# Fitting a nanobody to a lysine-rich patch of a UPF0102 protein

How do you grip a surface that mixes flexible, charged lysines with oily side chains? Every polar group a binder covers gives up some water and needs something in return. That is the problem posed by a helix and a neighbouring strand on our target, the UPF0102 protein SAMN05216340_11712 from Bacillota.

Target sequence: MKNMGLWGENKAVEFLKAKNYTILARNYHSRFGEIDIIARKQNTIIFVEVKTRKNTAFGFPAEFVDYQKQQKIMKTAQLYINDNFNAEFDYRFDIIEVFHYDDNKVKFNHLKGAFEL

Starting nanobody: ELQLVESGGGLVQAGGSLTVSCAASGRSISPFDMGWSRQAPGKERELVAGILKDGSTKYADSVKGRFTISRDNAKNTLYLQMNSLKPEDTAMYYCAAELLSAATPNSDVDEVYWGQGTQVTVSG

Here is the predicted structure of the unmutated complex.
């Protein structure tokens, strides 16, 4: 089986770098959960959940991370913040949907601030 | 819908030159940022050169001064002129196109297309 999750994560990293984000960490794990990508742009630390899907040609609505998953991400993010920063930063939680098309096409939907707190 | 077809690859001696082309169809490349990436066996794909829709360019350090990217929007074609080729340049070369198709304060939607690649082999 092709590992579409790793492929999608790699594509999201390339996308973020092309948009001048600095990648701070990938696959950060805690006892509460995991965060796919941690990135920085200016004074903002961004915690990114990557959703990879095989697209149908008509662009389905964006999938949201359910409430329980959001809580796990936020707890894990707090641990990362506690371990890594003494300075005040802004924090943001994003979703990047990576759509794989059969015709050598990838579509990204980057939902900035997809959930809070 | 945008289709990209690379051509012009082949075998060339070290120190030689080669131009690869990327013919686009289905849509105009005018609104796209374009680029060339390459992948050698067992290695990850790397960006080689990019050219924005406004014509500004960027290059990987490994190819600066040797490679030139250009675009001809009227012919719907992207080019990569490769000079002073080295065995390390041996790779499959892929044309890529990126379009920011929608932007709101909360969401950016980007479309990225690739071709099937053209092989460049540098011997000697």
């Amino acid at each position: 089986m092709k590992n579409m999750g790793l492929w999608g994560e790699n594509k999201a990293v390339e996308f973020l770098k092309a948009k001048n984000y600095t990648i701070l960490a990938r696959n950060y794990h805690s006892r509460f959960g995991e965060i796919d990508i941690i990135a920085r742009k200016q004074n903002t630390i961004i915690f990114v959940e990557v959703k990879t899907r095989k697209n149908t040609a008509f662009g389905f609505p964006a999938e949201f991370v359910d409430y329980q998953k959001q809580q796990k991400i936020m707890k894990t993010a707090q641990l990362y913040i506690n371990d890594n920063f003494n300075a005040e930063f802004d924090y943001r939680f994003d979703i990047i949907e990576v759509f794989h098309y059969d015709d050598n096409k990838v579509k990204f939907n980057h939902l900035k601030g997809a959930f809070e707190l | 819908e945008l289709q990209l077809v690379e051509s012009g690859g082949g075998l060339v001696q070290a120190g030689g030159s080669l131009t690869v082309s990327c013919a686009a169809s289905g849509r105009s490349i005018s609104p796209f940022d374009m680029g060339w990436s390459r992948q050698a066996p067992g290695k990850e794909r790397e960006l080689v050169a990019g050219i924005l829709k406004d014509g500004s360019t960027k290059y990987a350090d490994s190819v600066k001064g040797r490679f030139t990217i250009s675009r001809d929007n009227a012919k719907n074609t992207l080019y990569l002129q490769m000079n002073s080729l080295k065995p390390e340049d041996t790779a499959m070369y892929y044309c890529a196109a990126e379009l920011l198709s929608a932007a709101t304060p909360n969401s950016d939607v980007d479309e990225v297309y690739w071709g099937q690649g053209t092989q460049v082999t540098v011997s000697g």

All structures and outcomes here are computed, and none has been checked by experiment. Each mutant is compared with the working design, the best one so far. Numbering runs sequentially along each chain, with no antibody scheme, and residues belong to the nanobody unless marked as the target's.

## 1. V112N

Q: V112 lies in the CDR3 loop, with unknown contacts because the starting design cannot be placed reliably on the target. What does V112N do?

A: It underperforms in silico and is dropped. The mutant's placement is also uncertain, so contacts offer no explanation.

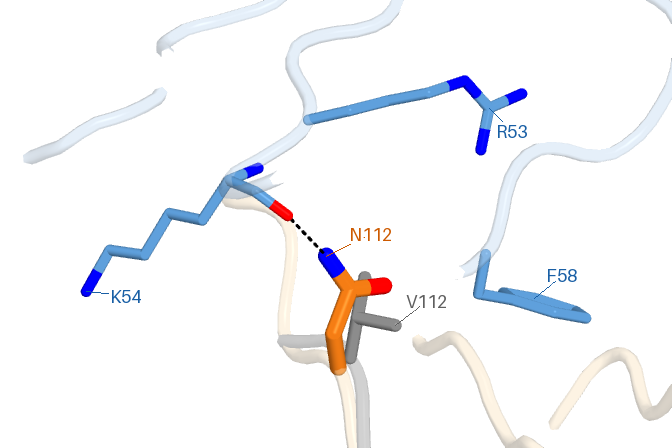
V112N near target R53, K54 and F58, with the old binder laid onto the new pose, the old side chain gray, the new one orange and target residues blue. These views use one predicted model apiece and draw its polar contacts as dashes; the discussion ignores those that don't recur across predictions.

## 2. S107L

Q: S107, also in CDR3, has no dependable contacts either. How does the greasier S107L fare?

A: The mutation is predicted to weaken binding, so serine stays. There is still no trustworthy pose to say why.

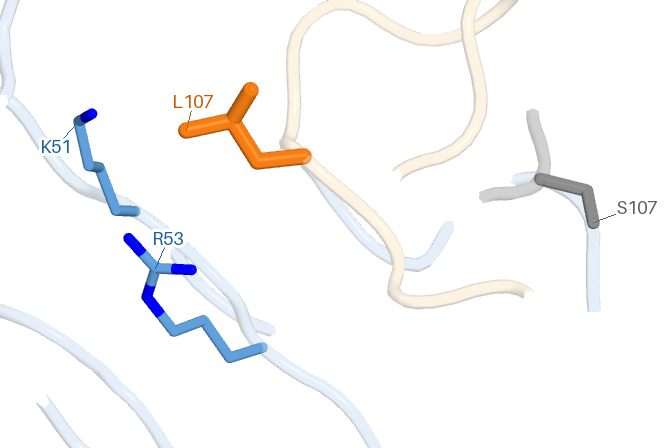
S107L near target K51 and R53, with the old binder laid onto the new pose.

## 3. S101L

Q: S101 is another CDR3 serine without known partners. What about S101L?

A: This mutant outperforms the start in silico by a wide margin and becomes the working design. The nanobody now has a defined pose, though L101 only grazes target K107. So light a contact hardly explains the gain; leucine may help shape the loop.

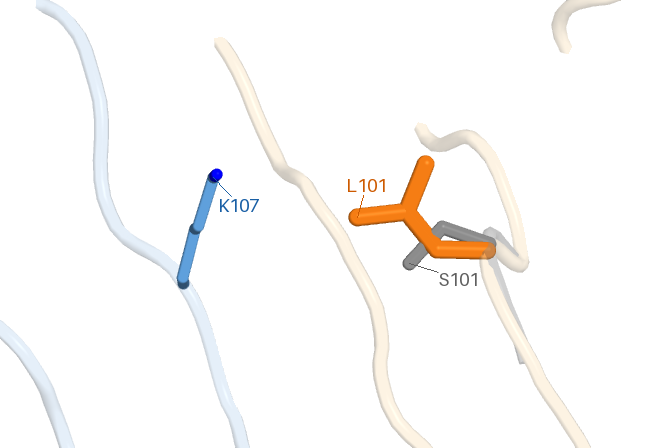
S101L beside target K107.

## 4. S107Q

Q: In this pose, S107 hydrogen-bonds to N109 on the target strand. What follows from S107Q?

A: It is predicted to strengthen binding and is kept. Q107 retains the hydrogen bond and also rests against target L111. Glutamine probably suits the spot by combining reach with a polar tip, which leucine lacks.

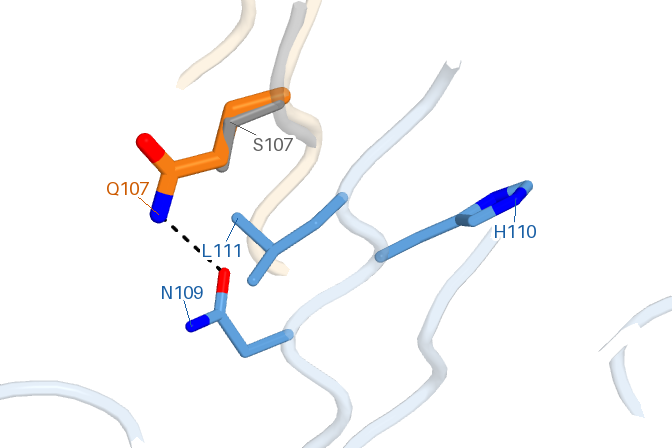
S107Q with target N109, H110 and L111.

## 5. V112I

Q: V112 forms a backbone hydrogen bond with target V106 and leans on target F108. What does the extra carbon of V112I do?

A: The mutant underperforms in silico, and valine stays. Isoleucine makes the same contacts, leaving the loss unexplained, though the space may be snug.

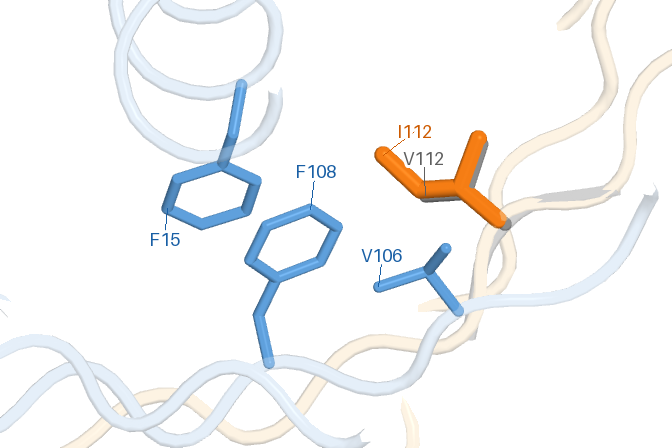
V112I among target F15, V106 and F108.

## 6. L101Y, N106Q and D108G

Q: In CDR3, L101 now lies against target K107, and N106 pairs backbones with target K112. D108 pairs with target H110 and forms a salt bridge to target K112. How do L101Y, N106Q and D108G fare together?

A: They are predicted to weaken binding sharply and are discarded. No reliable pose remains. Glycine removes a charge and could loosen the paired backbone, but any of the three might be responsible.

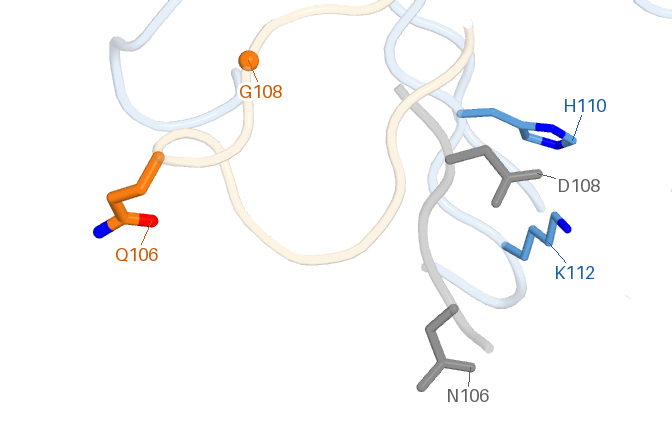
D108G and N106Q by target H110 and K112, with the mutant laid onto the earlier pose.

## 7. N106D, E111Q and V112W

Q: N106 and V112 pair with the target backbone, while CDR3's E111 forms salt bridges to target K105 and K107. What happens with N106D, E111Q and V112W?

A: The trio heavily underperforms in silico and is set aside. The pose shifts: D106 and Q111 have no lasting contacts, and W112 meets target F58 and F108. Elsewhere, E44 loses target K17 and K58 loses target A18. Added bulk and a lost charge may together dislodge the loop.

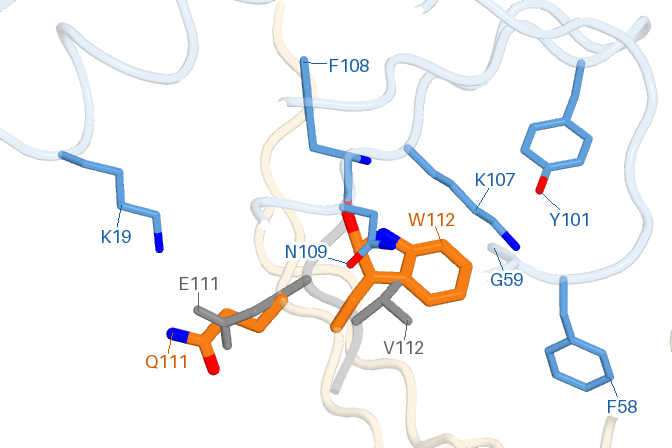
V112W and E111Q near target F58, K107 and F108, with the old binder laid onto the new pose.

## 8. L52S, D108E and D110Y

Q: L52 in CDR2 has no steady partner, and D108 holds target H110 and K112. CDR3's D110 touches F15 and salt-bridges K19 on the target helix, while pairing backbones with target F108. What do L52S, D108E and D110Y bring?

A: Together they outperform the working design in silico, and all carry forward. S52 stays out of contact, and E108 keeps aspartate's partners. Y110 retains the backbone bond, packs against target F15 and K19, and hydrogen-bonds to that lysine. The ring plausibly helps, although this mutant doesn't isolate it.

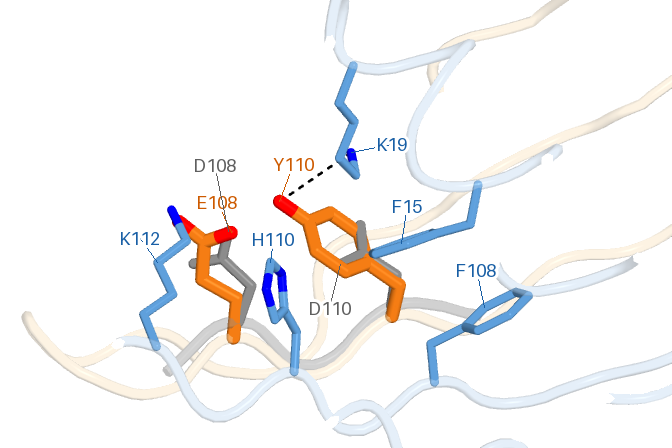
D110Y and D108E with target F15, K19, F108, H110 and K112.

## 9. A102S, V109I and Y110F

Q: Within CDR3, A102 makes no stable contact, V109 brushes target F108 and N109, and Y110 covers target F15 and K19. What comes of A102S, V109I and Y110F?

A: Predicted binding is about the same, and none is kept. S102 remains free, I109 presses on target N109, and F110 loses the side-chain hydrogen bond. Framework W114 gains contact with target K11 and V106. These changes may be minor or may cancel.

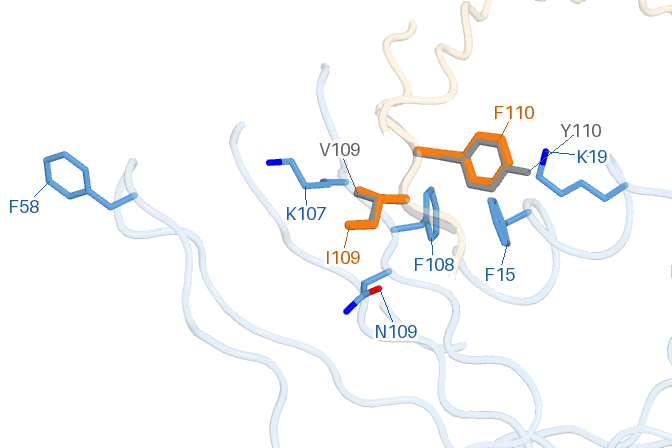
Y110F and V109I with target F15, K19, F108 and N109.

## 10. Y110L

Q: Y110 lays its ring against target F15 and K19. How does Y110L compare?

A: Leucine underperforms in silico, so tyrosine remains. L110 keeps the backbone bond and target F15 but misses target K19, suggesting that it is too small to cover both helix residues.

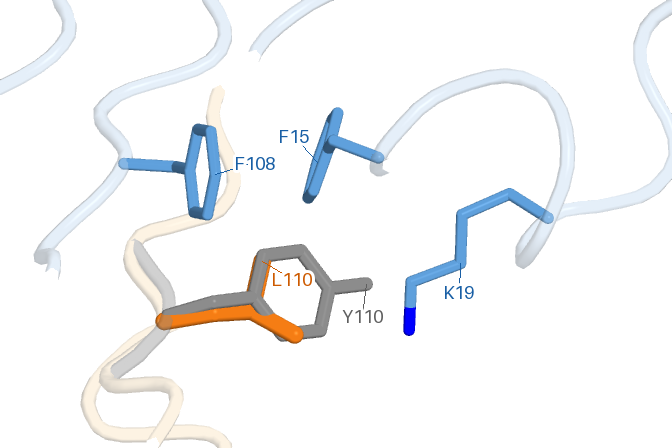
Y110L with target F15, K19 and F108.

## 11. K58T

Q: K58 in CDR2 hydrogen-bonds to the backbone of target A18. What is the effect of K58T?

A: The mutant roughly ties in silico, and lysine stays. T58 loses the contact, while W114 settles against target K11 and V106. The hydrogen bond appears dispensable.

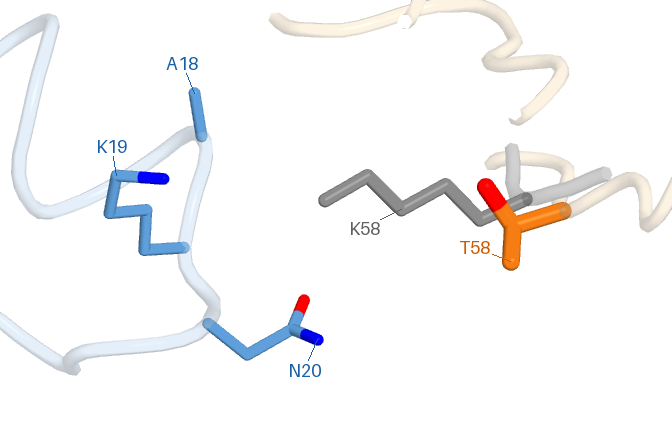
K58T near target A18, K19 and N20.

## 12. E108Q, E111K and V112R

Q: E108 and E111 form salt bridges to target K112 and K105 respectively, and V112 sits against target F108. Where do E108Q, E111K and V112R lead?

A: They are predicted to weaken binding greatly and are dropped. The model no longer places the nanobody with confidence. Removing two acids and adding two bases beside target lysines probably causes repulsion, though individual effects can't be separated.

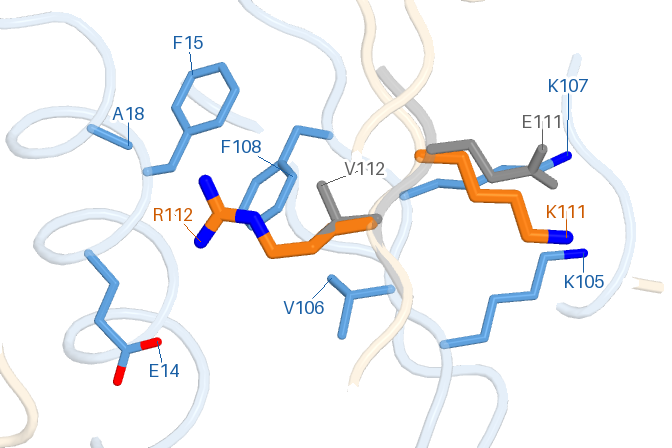
V112R and E111K near target K105, K107 and F108, with the mutant laid onto the earlier pose.

## 13. Y110F

Q: Besides packing on the helix, Y110 hydrogen-bonds to target K19. What does Y110F do alone?

A: Predicted binding holds about level, and the working design stands. F110 keeps the backbone bond and still covers target F15 and K19, so the ring seems to matter more than the hydroxyl.

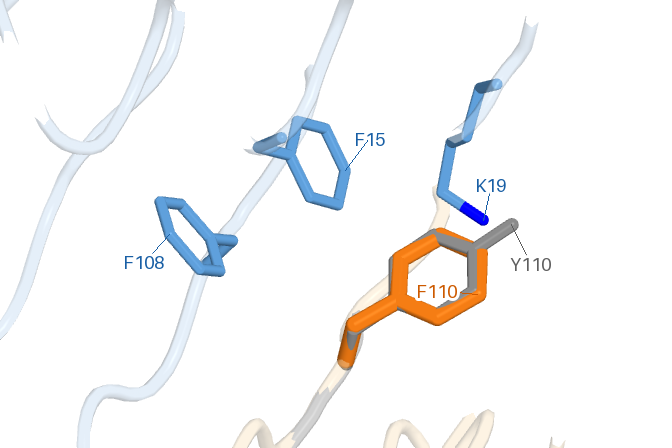
Y110F with target F15, K19 and F108.

## 14. N106W

Q: N106 meets target K112 backbone to backbone. What about the much larger N106W?

A: It makes little difference in silico and is not adopted. W106 forms the same bond, which presumably depends little on the side chain.

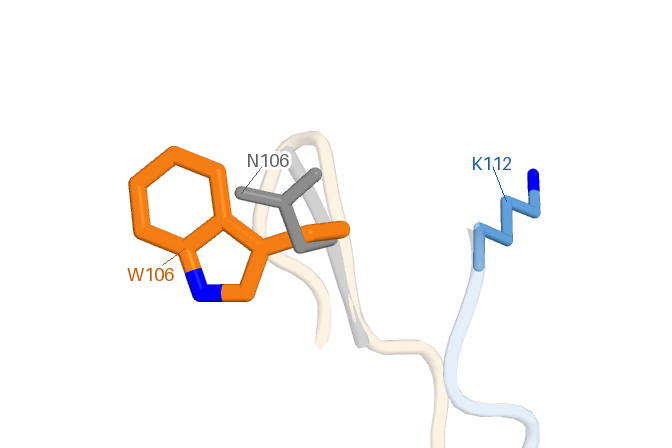
N106W beside target K112.

## 15. Y110R

Q: Y110 spans target F15 and K19 with an uncharged side chain. How does Y110R fare?

A: Arginine is predicted to weaken binding, and tyrosine is retained. The packing and backbone bond persist, but a positive charge now sits close to target K19 and likely repels it.

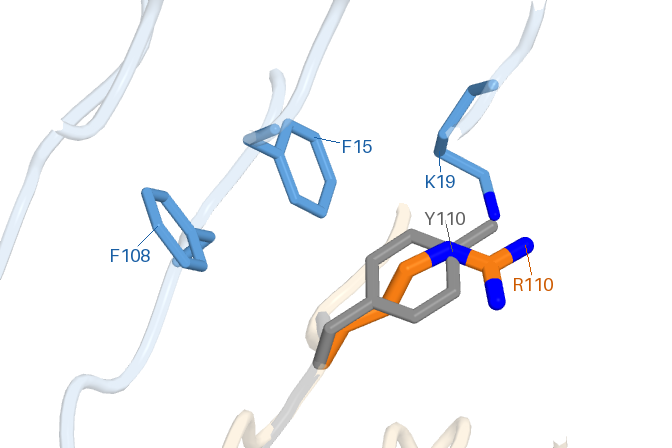
Y110R with target F15, K19 and F108.

## 16. K58T, E98A and E108D

Q: K58 bonds to target A18, CDR3's E98 salt-bridges target K19, and E108 holds target H110 and K112. What do K58T, E98A and E108D change?

A: The mutant about matches the working design in silico and doesn't replace it. T58 and A98 lose their contacts, D108 keeps its partners, and E111 loses its bridge to target K105. New packing by L101 and W114 may compensate, or the lost bonds may be worth little.

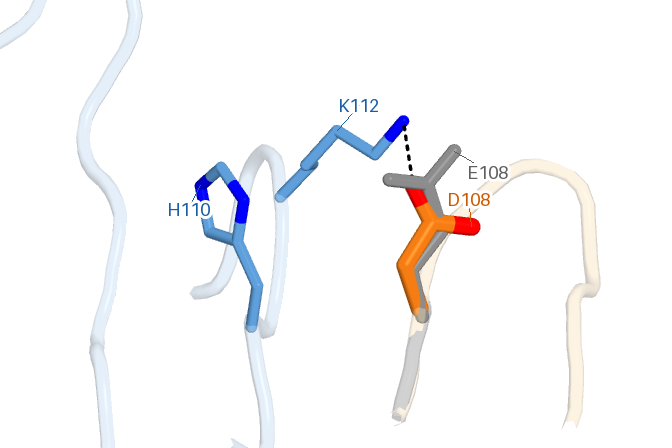
E108D with target H110 and K112.

## 17. D54G, E98M and Y110W

Q: D54 in CDR2 has no regular contact, E98 pairs with the charge of target K19, and Y110 rests on target F15 and K19. What results from D54G, E98M and Y110W?

A: The combination is predicted to strengthen binding and becomes the working design. G54 stays clear, M98 lies across target F15, A18 and K19, and W110 preserves tyrosine's packing and backbone bond. E108 gains a salt bridge to target K19, R45 a backbone hydrogen bond to target K17, and L101 contact with target K107. Fuller hydrophobic coverage of the helix is a likely reason, though no single mutation can claim it.

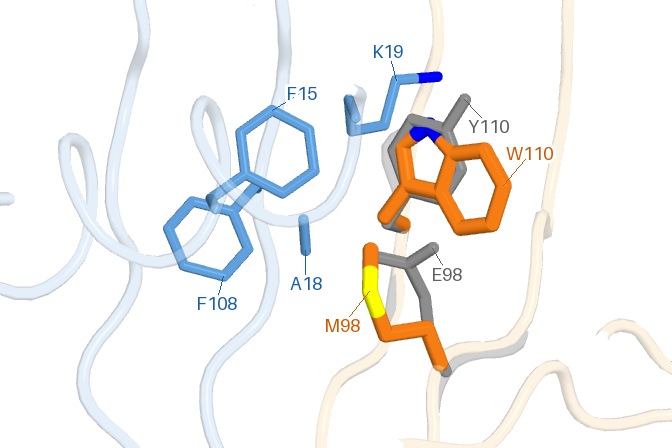
Y110W and E98M with target F15, A18, K19 and F108.

## 18. M98I, L101F and E111D

Q: M98 covers the target helix, L101 touches target K107, and E111 lies along target K105 and K107. How do M98I, L101F and E111D perform?

A: They underperform by a large margin in silico and are rejected. I98 merely skims target A18, and F101 hardly reaches target K107. D111 forms salt bridges to both target lysines, but E44, R45 and E108 each lose a polar contact. Poorer packing may outweigh the new bridges, with the blame impossible to divide.

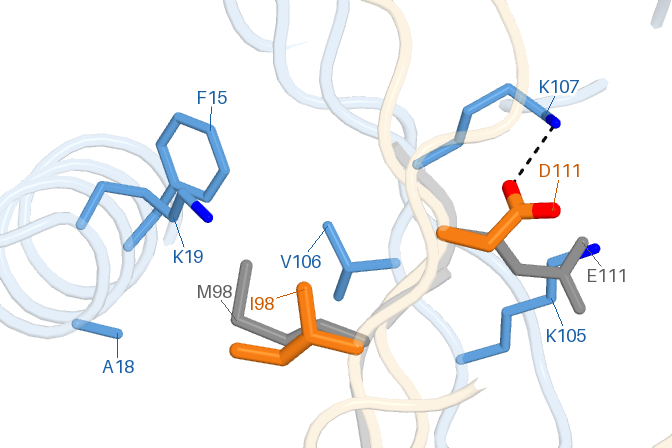
E111D and M98I with target F15, A18, K19, K105 and K107.

## The best design

Mutant 17 ranks highest and far outperforms the start in silico. It carries L52S, D54G, E98M, S101L, S107Q, D108E and D110W.

Final sequence: ELQLVESGGGLVQAGGSLTVSCAASGRSISPFDMGWSRQAPGKERELVAGISKGGSTKYADSVKGRFTISRDNAKNTLYLQMNSLKPEDTAMYYCAAMLLLAATPNQEVWEVYWGQGTQVTVSG

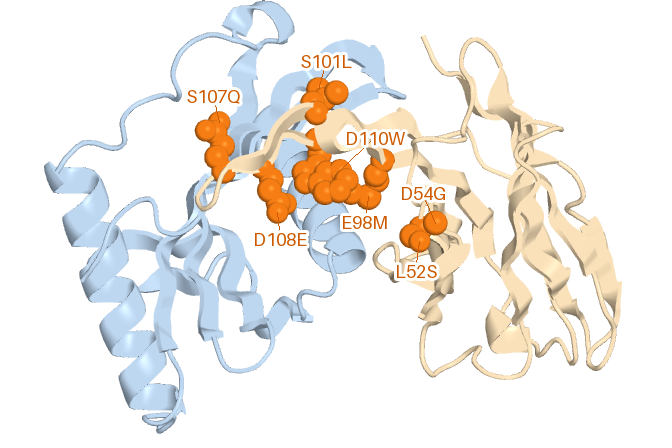
The whole final complex, with the target pale blue, the nanobody pale orange and side chains that differ from the start as orange spheres.

## What this target wants

The predictions favor a CDR3 that runs alongside the target strand, with positions 106, 108, 110 and 112 pairing backbones with target K112, H110, F108 and V106. Framework W114 extends that pairing to target N104.

Among side chains, they favor leucine at 101, the largest gain from a lone mutation, along with glutamine at 107 and compact valine at 112. Over target F15 and K19 they prefer an aromatic ring at 110, apparently joined by methionine at 98. Acids at 108 and 111 seem to suit the nearby lysines, although that evidence comes only from combined mutations. Positions 58 and 106 look more forgiving.

The models argue against leucine or arginine at 110 and anything larger than valine at 112. Less directly, they also disfavor glycine in the paired stretch and added positive charge facing the target's lysines.